Side-chain edits in a nanobody designed against a clostridial DUF2577 protein

The target is a DUF2577 domain-containing protein from Clostridium, or possibly one domain of it: MDPYAKIIHSMRRQGAKNNPPGIYIGTITSPPPNLVIQVDDMPLYKDDILIADYLLSGYSRQVTITGGEGTAIEATNSDLNEGDTVVLMPTIDMQTWILLCKAVSL

The starting nanobody, numbered sequentially along its chain, is: QVQLQESGGGLVMTGGSLRLSCAVSGRTDDIKIFAWFRQAPGKEREFVSGMRAKYDYTYSADSVKDRFTISRDKTKNTVYLQMNSLKPEDTAVYYCAARRSLLGFFFKPDDAYDYWGQGTQVTVSS

Computed backbone of the complex, before any changes:
């Protein structure tokens, strides 16, 4: 089955539901635990946001080390700080925003 | 479903003050923003002031930000617009509005608002 046909079909179903375009840039104005992210003129507060779990302090996962034997724990030290640029996507009803990642300029 | 009913409009002299009320009825648990708009004769409806329904954050148009204050009394289910230092150019029909969406750059556009009151006339005389 043609993968582009699947994508086009999905886009048409979402368009029929009147979805907005999906990716937004915000700035953290207050870090966790009382998270606030500014997107344009609109503040998003922690109750408005679902955070990708790998962005939380203390996130960890088990990894397999290639070229050796054994496993290790990968733990995130990626803190969310005031001034950080972040990427967000709203849910279809635009009442909840998913925080996907931090972004930086090189 | 939310219903909005404005009151408190009237005639006031330049430099005076007026407080508009917006009675809110129905289920408000998914309302994200309450706002006031106004429309003068022959002009487009314009944003005046808005607030996050659940948080202490307000945003006002530059033309009114030092003179108008939006607020909410949750116990009375009422949204207010305190208008001070009124000018003849503030003459308009004032509308209360509410919306469920958090499109993060859109306090101002009126097409983002789901619920509207009938409007109340404010007239500022010289």

Every structure and binding outcome described here comes from computation rather than experiment.

Trial 1 makes the edit F107L in CDR3, and the modelled interaction is essentially unchanged. The binder's F107 rests against the target's M42, whereas leucine finds no lasting contact. That packing appears to contribute little here, and the starting design remains the baseline.

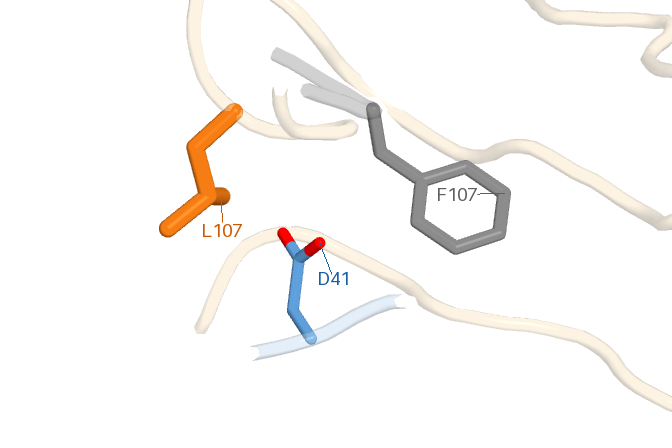
F107L near target D41, old binder overlaid on the new pose, with the old side chain gray, the new one orange and target residues blue. These views use one predicted model apiece and draw its polar contacts as dashes; the text counts only contacts that most of the models share.

Trial 2 combines R52E in CDR2 with L103F in CDR3, and the modelled interaction gets much weaker, leaving no reliable pose. In the baseline, R52 forms a salt bridge with target D48, hydrogen-bonds to the P43 backbone and lies against Y45, while L103 packs on target Y24 and M94. Glutamate would put like charges together at D48, a plausible cause, although this pair alone cannot separate the edits.

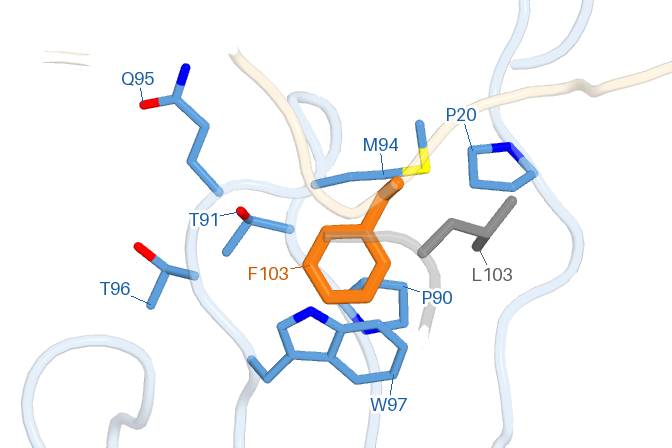
L103F overlaid on the earlier pose, near target P20, M94, Q95 and W97.

Trial 3 pairs Y55G in CDR2 with R100K in CDR3. The modelled interaction weakens, and the binder's placement becomes uncertain. Glycine has neither the ring that Y55 sets against target Y45 nor a hydroxyl to offer D47. R100 bonds to target Q95 through its backbone, which lysine could also do, so the tyrosine seems the likelier loss.

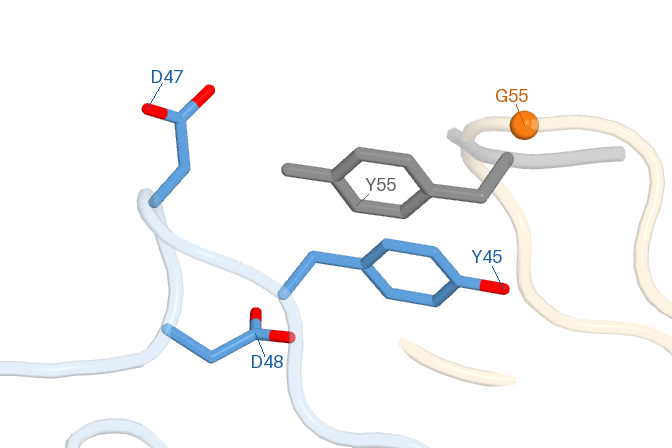
Y55G overlaid on the earlier pose, near target Y45, D47 and D48.

Trial 4 takes L103F alone, and the modelled interaction holds about level. Phenylalanine keeps the contact with target M94 and exchanges Y24 for A16, one hydrophobic contact for another. The edit is not kept, but its tolerance points to R52E as the main liability in trial 2.

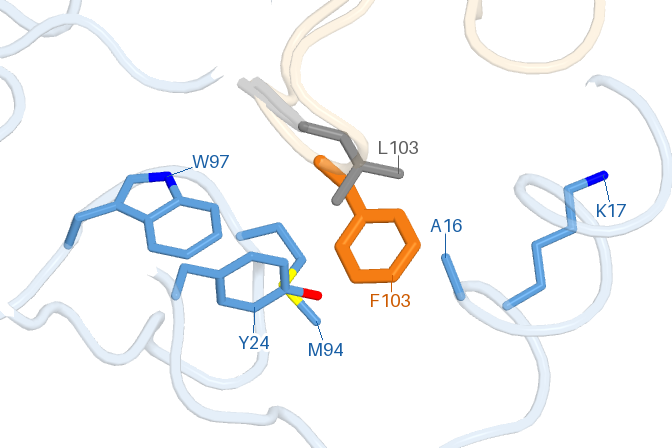
L103F near target A16, Y24 and M94, old binder overlaid on the new pose.

In trial 5, Y55D and L102P make the modelled interaction far weaker, with no dependable pose. The binder's L102, in CDR3, sits among target M42, L44, D48 and W97 and shares a backbone hydrogen bond with M94. Proline would fill that site differently and lacks an amide hydrogen, while aspartate at 55 would lose the ring and face the acidic target D47. Either could be responsible.

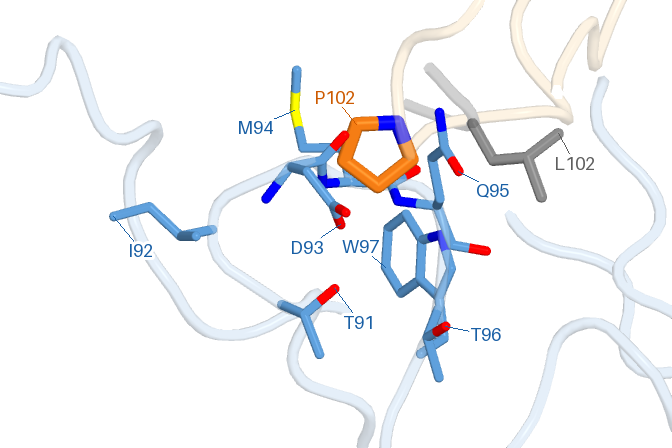
L102P overlaid on the earlier pose, near target M94, Q95 and W97.

Trial 6 introduces Y57K and L102W, and the modelled interaction weakens sharply. No trustworthy pose emerges. Y57, in CDR2, had packed on target P43 and hydrogen-bonded to the D41 backbone, a pairing that flexible lysine may not reproduce. Tryptophan is hydrophobic but may be too bulky for the site leucine occupies.

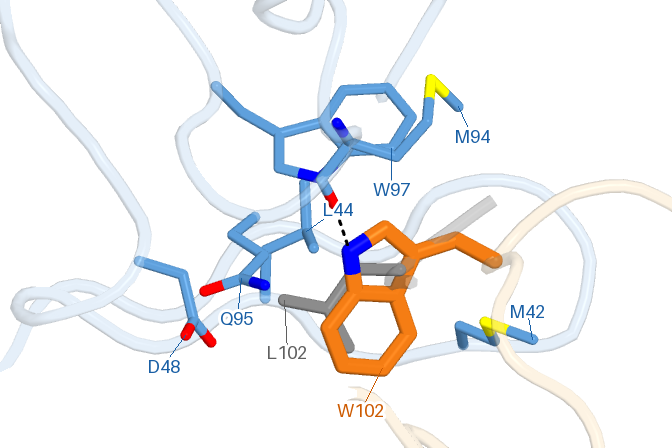
L102W among target M42, L44, D48, M94, Q95 and W97.

With I33V in CDR1 and F106G in CDR3, trial 7 makes the modelled interaction stronger. Valine preserves the packing on target M42. F106 had no consistent target contact, and glycine now lies lightly against D40, D41 and M42. The binder's R52 and F107 both gain packing on target P43, while L103 loses Y24. Removing an unengaged ring may let the loop settle closer, though neither edit is isolated. Both enter the baseline.

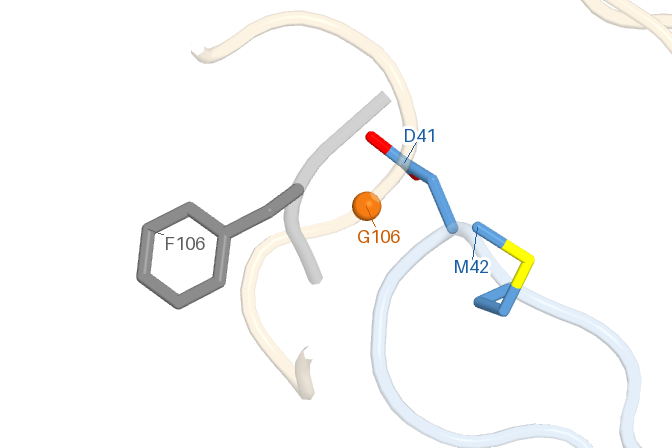
F106G beside target D41 and M42.

Trial 8 tests L103P, which leaves the modelled interaction much as it was. Leucine's packing on target M94 gives way to glancing contacts with M94 and W97. The binder's D30 and R100 lose their backbone hydrogen bonds to target Q95, while R52 gains packing on M42. These changes either offset one another or matter little, and the edit is set aside.

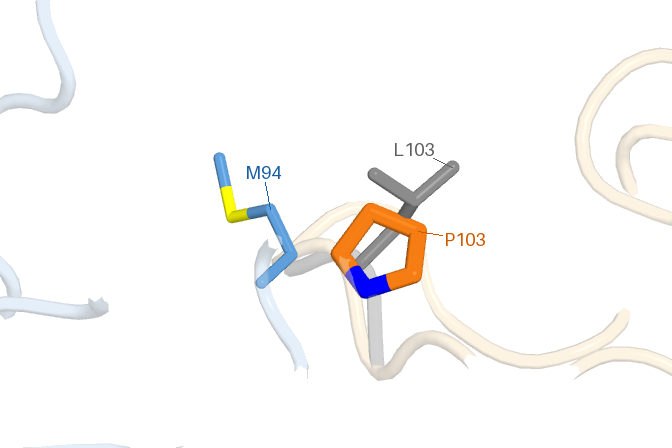
L103P near target M94, old binder overlaid on the new pose.

F107W, in trial 9, also has no appreciable effect on the modelled interaction. Tryptophan still packs on target D41 and M42 and adds a hydrogen bond to the D41 backbone, but it gives up P43, and the binder's L102 loses a backbone bond to target W97. The gain and losses seem to cancel, so phenylalanine stays.

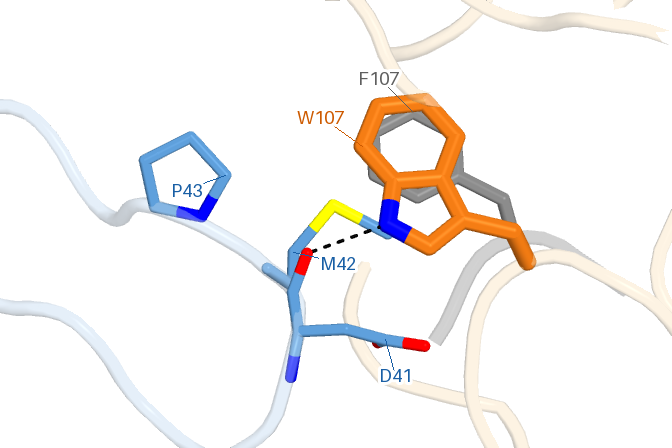
F107W near target D41, M42 and P43, old binder overlaid on the new pose.

Trial 10 joins R99M to L103P in CDR3, and the modelled interaction strengthens. Methionine, like the arginine before it, only grazes target M42. Proline brushes M42, M94 and W97, and the backbone bonds from binder D30 and R100 to target Q95 again disappear. Since L103P alone was neutral on the same baseline, the gain probably comes from R99M or from the combination, although the contacts do not explain it. Both edits are carried forward.

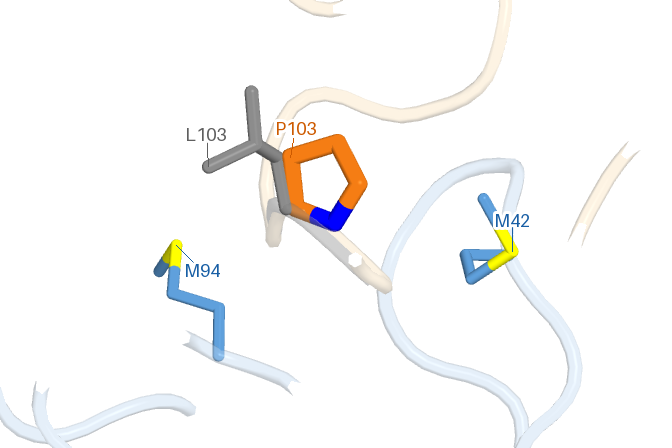
L103P near target M42 and M94, old binder overlaid on the new pose.

Trial 11 applies V33E and R100N, giving a much weaker modelled interaction and no credible pose. V33 had packed on target M42, where a carboxylate would be a poor partner for a nonpolar side chain. R100 had only skimmed target Q95, which makes V33E the more likely cause, without establishing it.

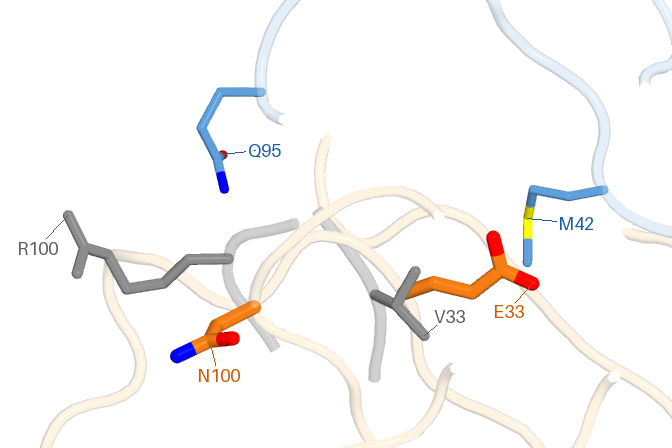
V33E and R100N with target M42 and Q95.

Trial 12 makes the CDR1 edit D29S, and the modelled interaction scarcely moves. Neither aspartate nor serine engages the target steadily, so the lost charge seems unimportant. The baseline keeps D29.

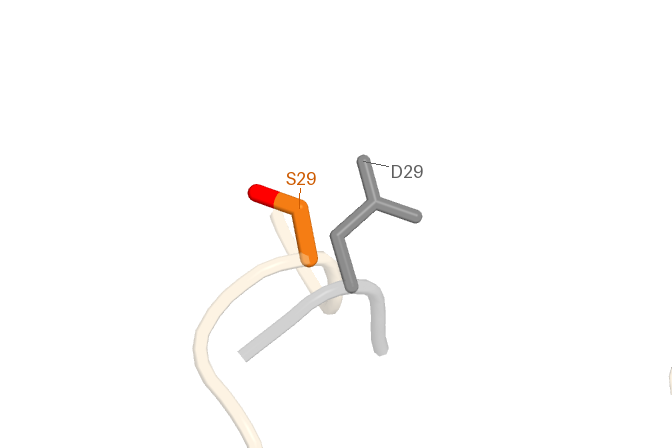
D29S, with no target residue close enough to be drawn.

Under Y57N and R100M, in trial 13, the modelled interaction becomes far weaker. Asparagine packs on target P43 and Y45 but lacks tyrosine's hydrogen bond to the D41 backbone. M100 gains a backbone bond to target Q95, while the binder's K32 loses both its bond and its packing there. New contacts from binder E44 to target K6 and binder D111 to target S10 suggest a shifted pose, which evidently does not repay the losses.

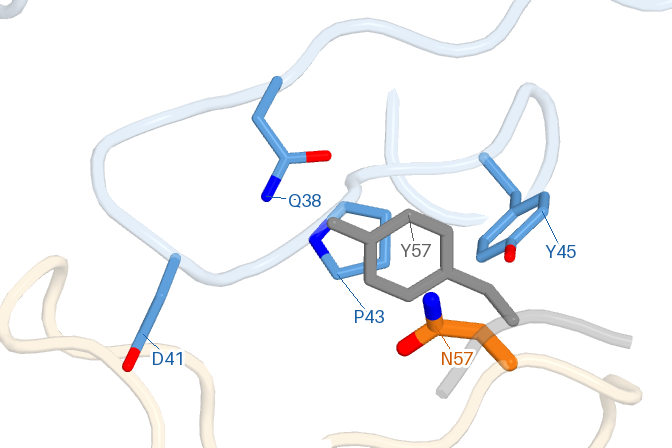
Y57N near target Q38, D41, P43 and Y45.

Trial 14 makes the single CDR3 edit F105S, and the modelled interaction gets stronger. By now F105 only brushes target D40, and serine makes no persistent contact. A salt bridge between binder D111 and target R13 also disappears. No new contact accounts for the gain, but a small polar residue may suit this acidic edge better than a poorly buried ring. S105 joins the baseline.

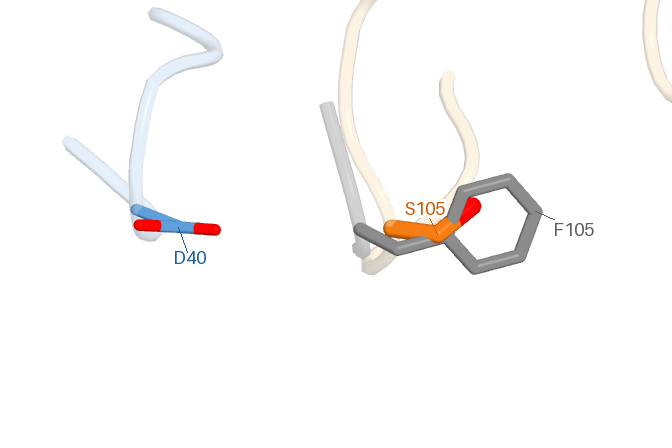
F105S beside target D40.

Trial 15 brings together Y55N and G104N. The modelled interaction weakens greatly, and the pose is unresolved. Asparagine at 55 can hydrogen-bond but cannot match a ring against target Y45. G104, in CDR3, lies lightly against target Y24, D40, M94 and W97, a largely hydrophobic setting that may not suit an amide. The two effects cannot be separated.

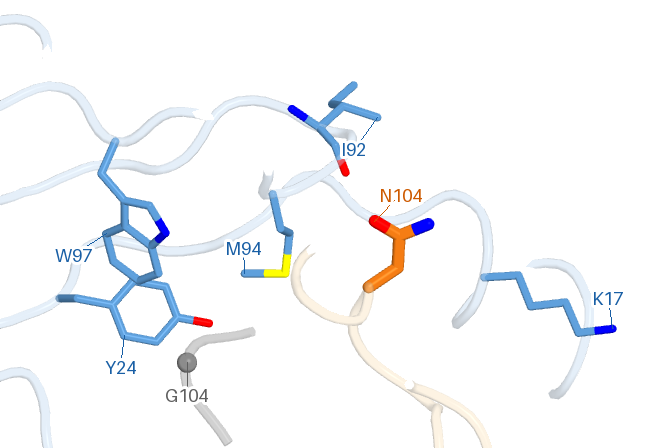
G104N overlaid on the earlier pose, near target Y24, M94 and W97.

In trial 16, R52N with L102K leaves the modelled interaction much weaker and the binder without a convincing position. Asparagine lacks the charge and reach of R52's salt bridge to target D48. Lysine at 102 would bring a charge against target M42 and L44, where leucine packs. Both changes are plausibly costly.

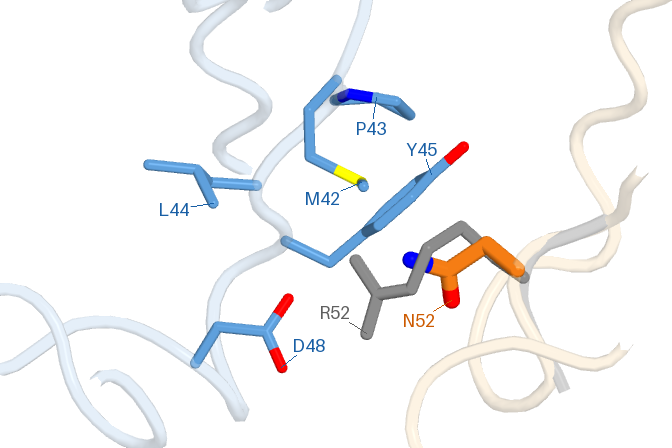
R52N overlaid on the earlier pose, near target P43, Y45 and D48.

Trial 17 changes only K32G in CDR1, and the modelled interaction becomes far weaker, with no reliable pose. Lysine had formed a salt bridge with target D48, packed on Q95 and hydrogen-bonded to its backbone. Glycine removes all of these contacts and may also loosen the loop.

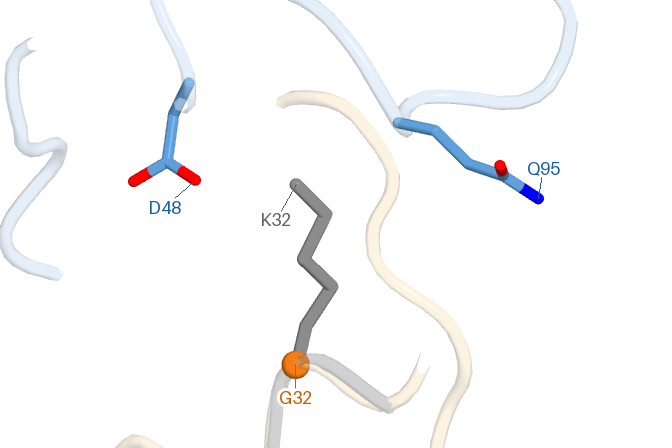
K32G overlaid on the earlier pose, near target D48 and Q95.

Trial 18 couples K32N with G104V, and the modelled interaction stays about the same. Asparagine retains only faint contact with target D48 and Q95. Valine, however, packs on target Y24, V39, D40 and W97 and forms a backbone hydrogen bond with D41. Binder L102 and P103 gain packing on target W97 and M42 respectively, while V33 loses M42, R52 loses its packing on P43, and Y57 loses a bond to Q38. The new CDR3 contacts may compensate for the lysine, or asparagine may simply be better tolerated than glycine. Neither edit is retained.

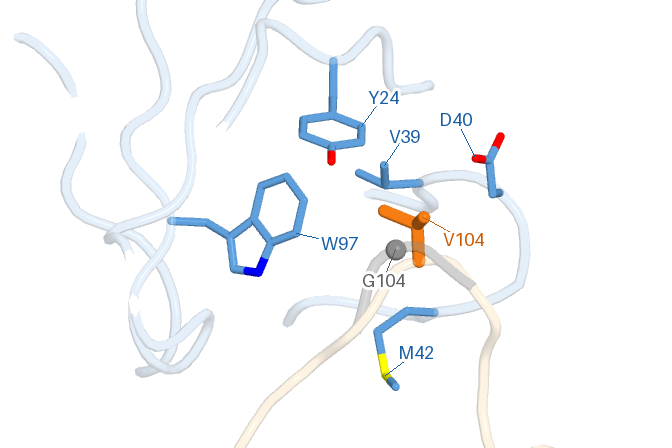
G104V among target Y24, V39, D40, M42 and W97.

Trial 19 substitutes R52W and Y57H, and a far weaker modelled interaction results, without a settled pose. Tryptophan could pack on target Y45 but cannot replace the salt bridge to D48. Histidine is shorter than tyrosine and may not reach target Q38 and the D41 backbone. Aromatic character at both positions is apparently not enough.

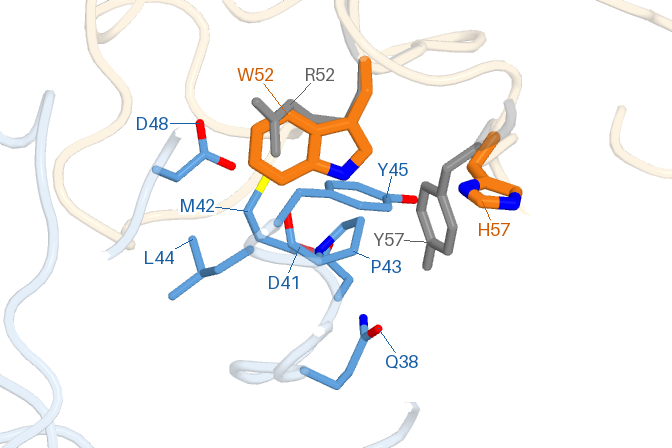
R52W and Y57H overlaid on the earlier pose, near target Q38, D41, P43, Y45 and D48.

The best design carries I33V, R99M, L103P, F105S and F106G. Its modelled interaction is much stronger than that of the starting nanobody, and its interface is confidently predicted. Its sequence is: QVQLQESGGGLVMTGGSLRLSCAVSGRTDDIKVFAWFRQAPGKEREFVSGMRAKYDYTYSADSVKDRFTISRDKTKNTVYLQMNSLKPEDTAVYYCAAMRSLPGSGFKPDDAYDYWGQGTQVTVSS

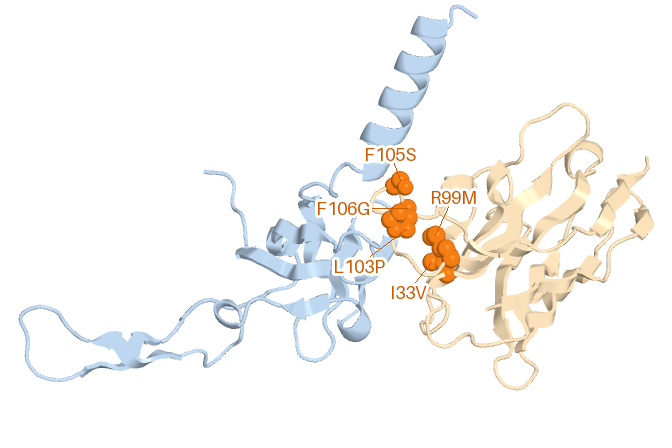
The final complex, with the target pale blue, the binder pale orange and the side chains that differ from the start as orange spheres.

Against this target, the predictions favor a binder that covers the strand around M42 to Y45 and meets D48 with positive charge, here from K32 and R52. They favor leucine at binder position 102, against target M42 and L44 with backbone bonds to M94 and W97, and a compact hydrophobic residue at 33, also on M42. Tyrosines suit positions 55 and 57, packing on target Y45 and P43 while hydrogen-bonding to D47, and to Q38 and D41, respectively. Apart from K32, these positions lose ground only in paired edits, so their individual importance is inferred.

The predictions allow more freedom in the rest of CDR3, where position 103 accepts leucine, phenylalanine or proline, 107 accepts several hydrophobic residues, and the best design has small residues at 105 and 106. They disfavor acidic side chains facing target D47 and D48, charge against M42, glycine at binder position 32, and loss of the two tyrosines, and they offer no reason to keep bulky rings that make little contact with the target.